# A nanobody meets a cupredoxin

Our target was a cupredoxin domain-containing protein from Caldilineaceae, possibly just one domain of it. The site was mostly loops, with a short helical stretch alongside.

The target sequence: MMRALWCVAALALLLTGCSDSPGALTVAMKDMHFRQGEVHVRAGQQVTLRVVNEDGYAHAFDIDAFAIHRPLVAHETAEIIFTPEAAGQYTFYCGSPGHVAAGMTGLLIVEE

The starting binder, a 112-residue nanobody: EVQLVESGGGLVQAGGSLRLSCVASGINISSYPIAWYRQPPGNERDWVATIFKDRTYYADSVKGRFTVSRDNAKNTLYLQMNSLEPEDTATYYCWDERNRIWGQGTLVTVSS

Folding the sequences together gives this model.
Amino acid sequence: MMRALWCVAALALLLTGCSDSPGALTVAMKDMHFRQGEVHVRAGQQVTLRVVNEDGYAHAFDIDAFAIHRPLVAHETAEIIFTPEAAGQYTFYCGSPGHVAAGMTGLLIVEE
Amino acid sequence: EVQLVESGGGLVQAGGSLRLSCVASGINISSYPIAWYRQPPGNERDWVATIFKDRTYYADSVKGRFTVSRDNAKNTLYLQMNSLEPEDTATYYCWDERNRIWGQGTLVTVSS
């Protein structure tokens, strides 16, 4: 019988601190673009996005359809938790002025 | 200390041209996004143009009429404004996205 400490230790491995949690999706920002152009999630399922600003200047992560507007300072990592109810395709973008014009957009694909 | 100093504003007739300068100190303008904004009388500041590395980006309202450029040896950002219209009347600001620093602004008045 495995002791409960294995469950704790497995989590503690914790994850060496540098890896994403299981189930979290990463969206990284670098050089005026998102590294992930598309992010796939399921309708009705809670989503955790780990949003990473890899640049030395501010960005933002915005999805109008879900009222998500999260500024990120240089080198910030943020978690954004939401449950998309409707399947569809939704634009995410960086709302810092001029960054959409630079191509800082991506697509959240919510599957049934 | 990061400082941005705009100059070159003035009164110009519609259809005319002006060149604005933004002299930077305390930063290397070639390494980070530097932008032009403008604030029309009684309105909020609007993004005009950004230069980042070898790429330039423009608001739709100024595309084809305005050109942003830089002189790295002088650490100076330029805005060439051609075919000026009365709605281009505003105080024009330089913006350093990394340090979140504004210049003092330079007033452009376009008479009809």

Every structure and outcome here was a model's prediction, untested by experiment. Residues were numbered sequentially along each chain, not by an antibody scheme.

The target offered one loop with Asp31, Met32 and His33, another with Gly56, Tyr57 and Ala58, and a stretch running from Pro97 and Gly98 into helical His99, Ala101 and Ala102. Each round made replacements in the best binder so far, the incumbent.

## Round 1: R100E

We began in CDR3, where binder Arg100 had no lasting contact with the target. Against the incumbent, R100E was predicted to win on binding, and it was kept. The glutamate only grazed target Ala58. Reversing the charge may have helped, but that contact explained little.

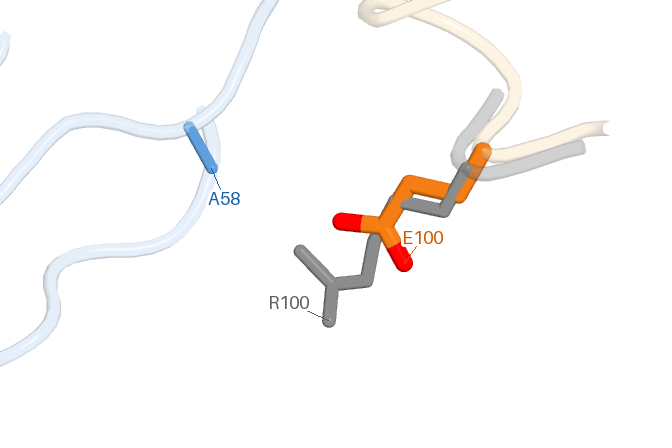
R100E is shown with target Ala58, the old side chain in gray, the new in orange and the target in blue. Here and below, any dashes link polar atoms that lie close in one sampled model; the discussion ignores those that don't recur across predictions.

## Round 2: P33F and Y57F

Binder Pro33, in CDR1, rested against target Tyr57, while the binder's own Tyr57, in CDR2, covered target Ala101 and Ala102. Our model suggested that P33F with Y57F severely hindered recognition, so the incumbent stayed. No reliable bound arrangement emerged, and we could not separate the added bulk from the lost hydroxyl.

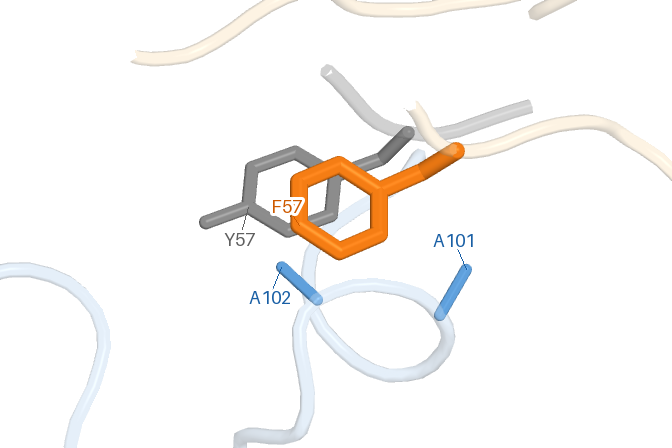
Y57F is shown with target Ala101 and Ala102.

## Round 3: R98H

Binder Arg98, in CDR3, brushed target Gly56 and Tyr57. With R98H, the binder was predicted to underperform the incumbent, and it was set aside. Histidine lay against target Gly56 and hydrogen-bonded to its backbone, so closer contact gave no explanation for the loss.

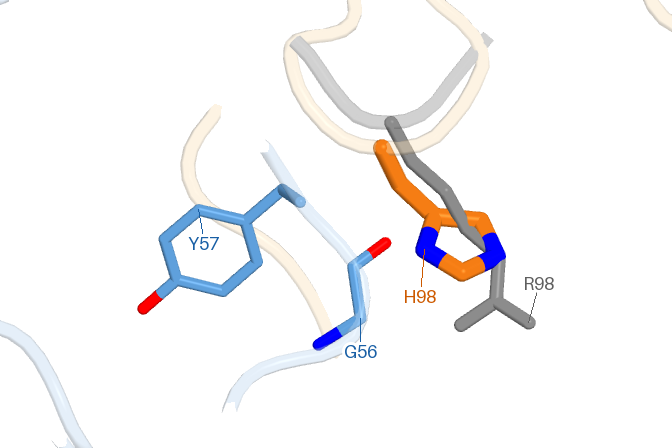
R98H is shown with target Gly56 and Tyr57.

## Round 4: K53R

Binder Lys53, in CDR2, formed a salt bridge with target Asp31. The K53R variant showed essentially unchanged predicted binding and was not adopted. Arginine preserved the charge and the bridge, which probably explained the tie, although binder Glu97 stopped packing against target His99.

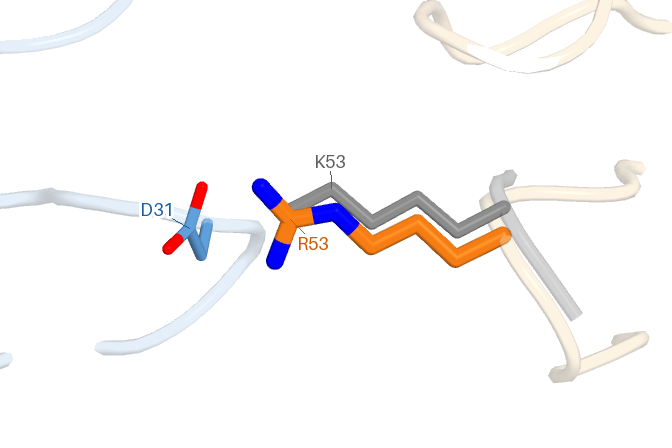
K53R is shown with target Asp31.

## Round 5: Y57N

Binder Tyr57 lay across target Ala101 and Ala102. In comparison to the incumbent, the binder carrying Y57N showed a large loss of predicted affinity and was dropped. It could not be placed on the target with confidence. A polar amide was perhaps a poor partner for alanine methyl groups.

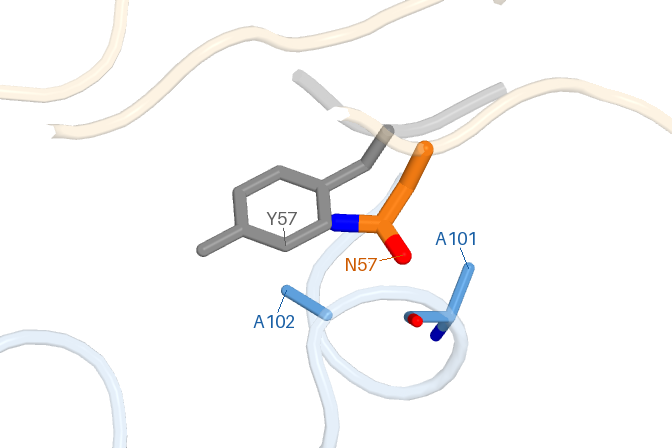
Y57N is shown with target Ala101 and Ala102.

## Round 6: F52V

Binder Phe52, in CDR2, leaned on target Asp31 and Met32. Versus the incumbent, F52V was predicted to bind worse, so phenylalanine stayed. Valine still met target Met32 but no longer touched Asp31, presumably because it was too short.

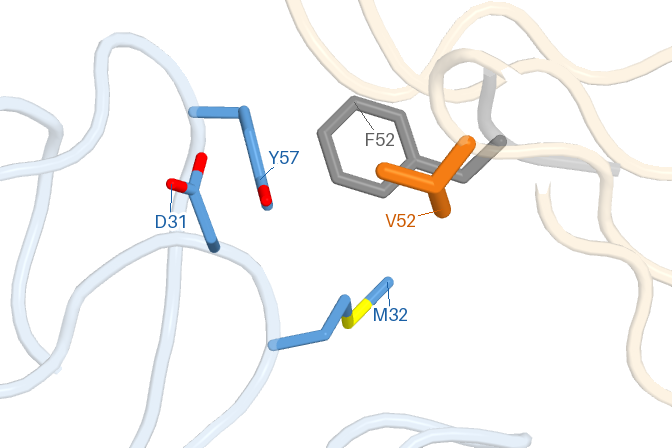
F52V is shown with target Asp31, Met32 and Tyr57.

## Round 7: Y57K

Next, lysine replaced binder Tyr57, the ring over target Ala101 and Ala102. Against the incumbent, Y57K was expected to lose heavily on binding, and it was discarded. The model found no convincing complex. Placing a charge against this nonpolar patch was plausibly costly.

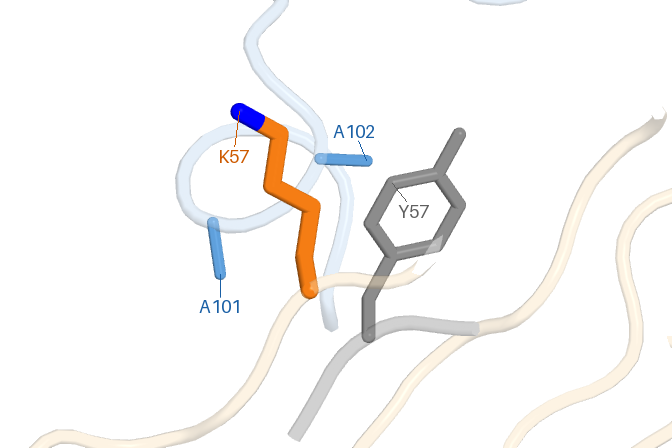
Y57K is shown with target Ala101 and Ala102.

## Round 8: F52V, K53R and Y57A

Here three CDR2 residues changed together. Binder Phe52 had touched target Asp31 and Met32, binder Lys53 had paired with that aspartate, and binder Tyr57 had covered target Ala101 and Ala102. Our model suggested that F52V, K53R and Y57A enhanced recognition, and all were carried forward.

Valine touched target Met32, arginine both packed and salt-bridged with target Asp31, and alanine met the same target alanines. Elsewhere, binder Arg55 gained hydrogen bonds to the backbones of target Asp31 and Ala102, and binder Glu97 settled against target Tyr57. Smaller side chains may have let the binder sit closer, though no single replacement earned the credit. Remember that F52V alone had hurt.

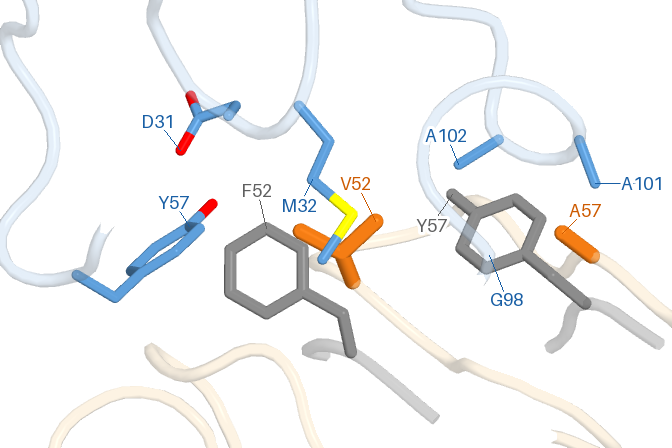
F52V and Y57A are shown with target Asp31, Met32, Tyr57, Gly98, Ala101 and Ala102.

## Round 9: N28T, I34M and R98H

Binder Asn28 and Ile34, in CDR1, had no persistent target contacts, and binder Arg98 skimmed target Gly56 and Tyr57. With N28T, I34M and R98H, the binder was predicted to perform like the incumbent, which stayed. Only the histidine engaged the target, at Gly56. Neutral replacements and offsetting ones would have looked alike here.

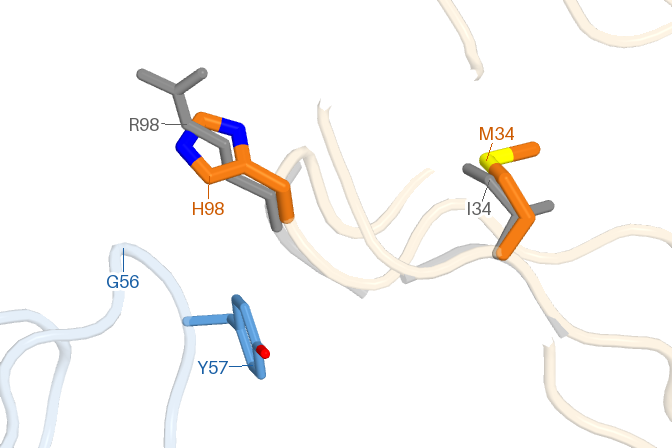
R98H and I34M are shown with target Gly56 and Tyr57.

## Round 10: R55Y

Binder Arg55, in CDR2, hydrogen-bonded to the target backbone at Asp31 and Ala102. The R55Y variant showed far poorer predicted binding and was rejected. No dependable bound structure remained. Tyrosine probably could not reproduce the way arginine's guanidinium group linked separate stretches of the target.

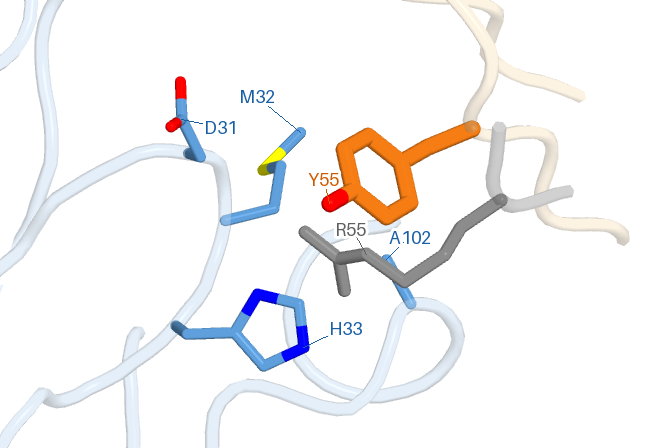
R55Y is shown with target Asp31, Met32, His33 and Ala102.

## Round 11: S31T and R98H

Binder Ser31, in CDR1, had no regular target partner, while binder Arg98 lightly touched target Gly56 and Tyr57. In comparison to the incumbent, the binder carrying S31T and R98H lost predicted affinity, and neither was kept. Threonine found no partner either, and histidine rested on target Gly56. The contacts left the decline unexplained.

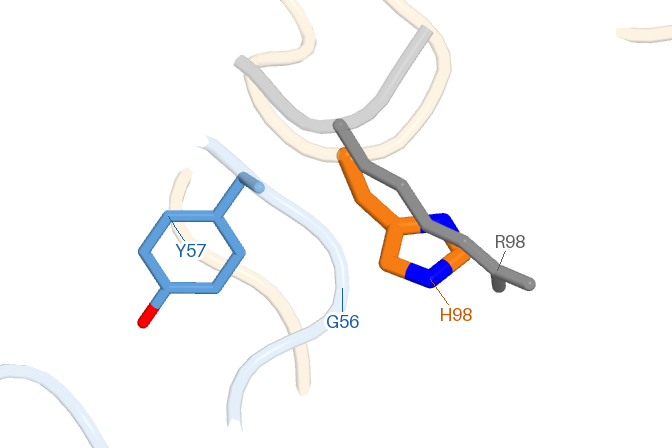
R98H is shown with target Gly56 and Tyr57.

## Round 12: Y32N

Binder Tyr32, also in CDR1, made no sustained target contact. Versus the incumbent, Y32N was predicted to bind better, and it took over. Asparagine made no sustained contact either, so any benefit was presumably indirect, perhaps through the loop's shape.

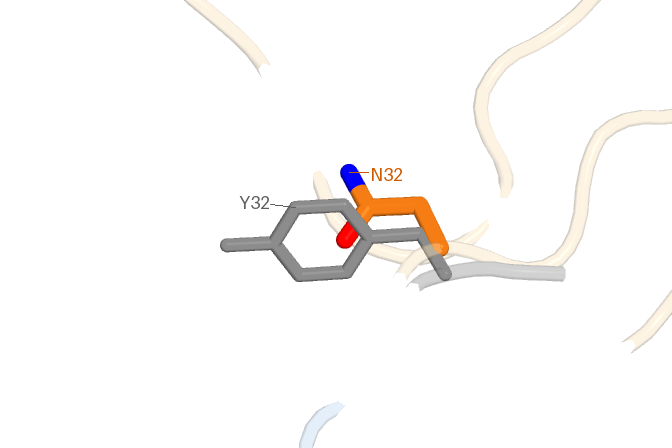
Y32N is shown with no target residue near enough to draw.

## Round 13: R98E

This replacement reversed the charge of binder Arg98, which grazed target Gly56 and Tyr57. Against the incumbent, R98E was predicted to tie on binding, so arginine remained. Glutamate sat against target Gly56, and the tie suggested that this position did not need a positive charge.

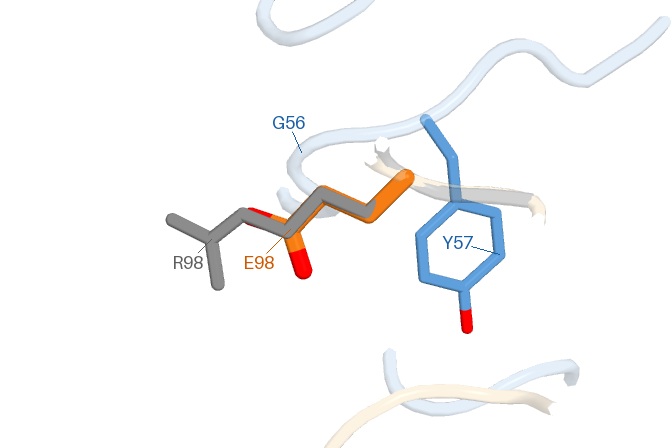
R98E is shown with target Gly56 and Tyr57.

## Round 14: R53Y, A57S and Y58R

In CDR2, binder Arg53 packed and salt-bridged with target Asp31, binder Ala57 met target Ala101 and Ala102, and binder Tyr58 just reached target Ala101. Our model suggested that R53Y, A57S and Y58R greatly hindered recognition, and the incumbent held. The binder had no trustworthy placement. The removed salt bridge, the hydroxyl beside the alanines or the relocated charge could each have contributed.

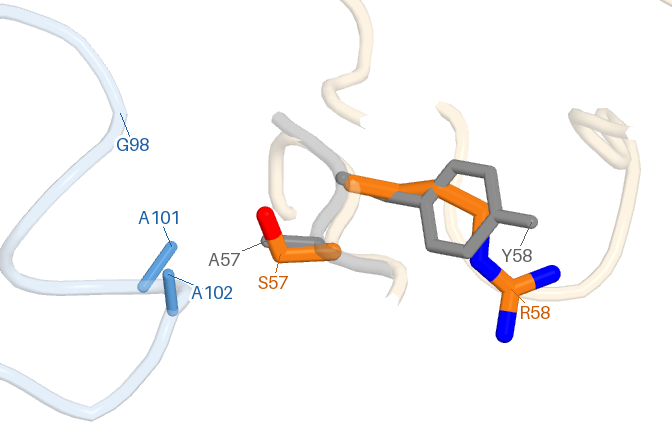
A57S and Y58R are shown with target Gly98, Ala101 and Ala102.

## Round 15: I34M and V52L

Binder Ile34 lacked a stable target contact, and binder Val52 touched target Met32. With I34M and V52L, the binder was predicted to outperform the incumbent, and both were kept. The new methionine did not engage the target, while leucine reached target Asp31 as well as Met32. Meanwhile, binder Arg53 lost its packing against target Asp31, and binder Arg55 its bond to the backbone of target Ala102. Leucine's extra reach was a plausible cause, but it was never isolated.

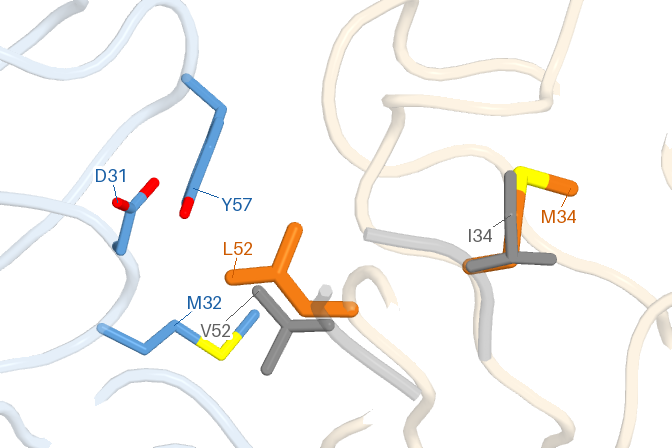
V52L and I34M are shown with target Asp31, Met32 and Tyr57.

## Round 16: S31T, N32H and A57Y

Binder Ser31 and Asn32 had no consistent target partners, while binder Ala57 nestled against target Ala101 and Ala102. The variant with S31T, N32H and A57Y showed much poorer predicted binding and was dropped. Neither CDR1 replacement gained a partner, and tyrosine retained only target Ala102. Binder Thr50, Leu52 and Arg55 lost their packing against target Met32, Asp31 and His33, respectively, suggesting that CDR2 had shifted.

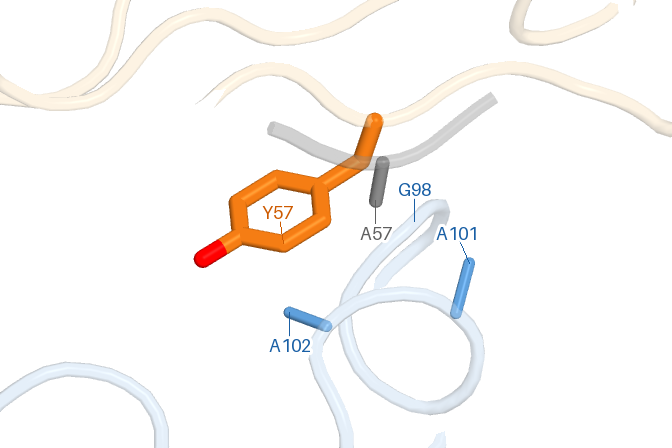
A57Y is shown with target Gly98, Ala101 and Ala102.

## Round 17: A57Y

This time only binder Ala57, the partner of target Ala101 and Ala102, changed. In comparison to the incumbent, the binder carrying A57Y showed a large loss of predicted affinity, so alanine stayed. Tyrosine again retained only target Ala102. Binder Pro33 and Thr50 came off target Met32, and binder Arg55 lost its hydrogen bond to target His33. The ring accommodated at the start apparently no longer fitted the remodelled interface.

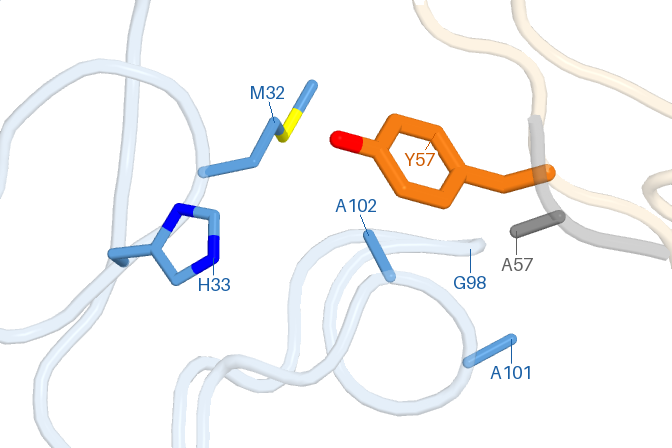
A57Y is shown with target Met32, His33, Gly98, Ala101 and Ala102.

## Y32N, I34M, F52L, K53R, Y57A and R100E together

The best design came from round 15. With these six replacements, it was predicted to bind far better than the starting nanobody, through a confidently modelled interface.

Its sequence: EVQLVESGGGLVQAGGSLRLSCVASGINISSNPMAWYRQPPGNERDWVATILRDRTAYADSVKGRFTVSRDNAKNTLYLQMNSLEPEDTATYYCWDERNEIWGQGTLVTVSS

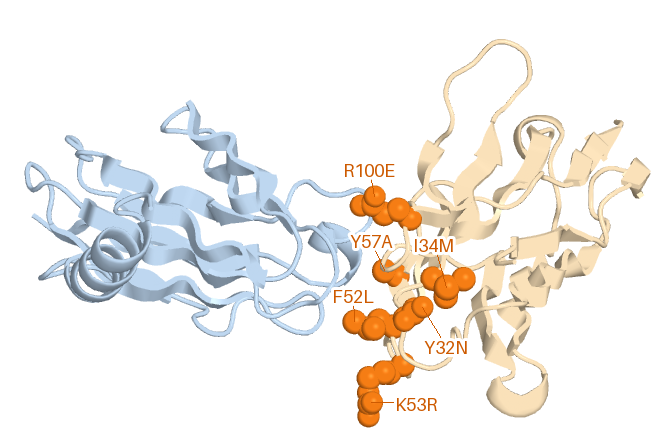
The whole final complex is shown with the target in pale blue, the binder in pale orange and the side chains that differ from the start as orange spheres.

So what did this target want? The predictions favored nonpolar cover for target Met32, supplied by binder Pro33, Thr50 and Leu52, with the leucine long enough to reach target Asp31. In the framework, binder Tyr37 and Trp47 laid aromatic rings against target Pro97, and the tryptophan extended to target Gly98 and Ala101. At binder position 57, the remodelled interface favored a small alanine facing the target's alanines.

For polar contacts, the predictions favored binder Arg55, hydrogen-bonded to target His33 and the backbone of target Asp31. Binder Glu97 bonded to target His99 and joined binder Pro33 against target Tyr57. Lysine and arginine served about equally at binder position 53, which was not among the main final contacts. Binder Asn32 and Glu100 were favored for reasons the contacts did not reveal.

The predictions argued against tyrosine at binder position 55, asparagine or lysine at 57 in the setting tried, and histidine at 98, which never came with a gain. They also argued against restoring tyrosine at binder position 57 once its neighbors had changed: in CDR2, the favored side chain depended on those around it.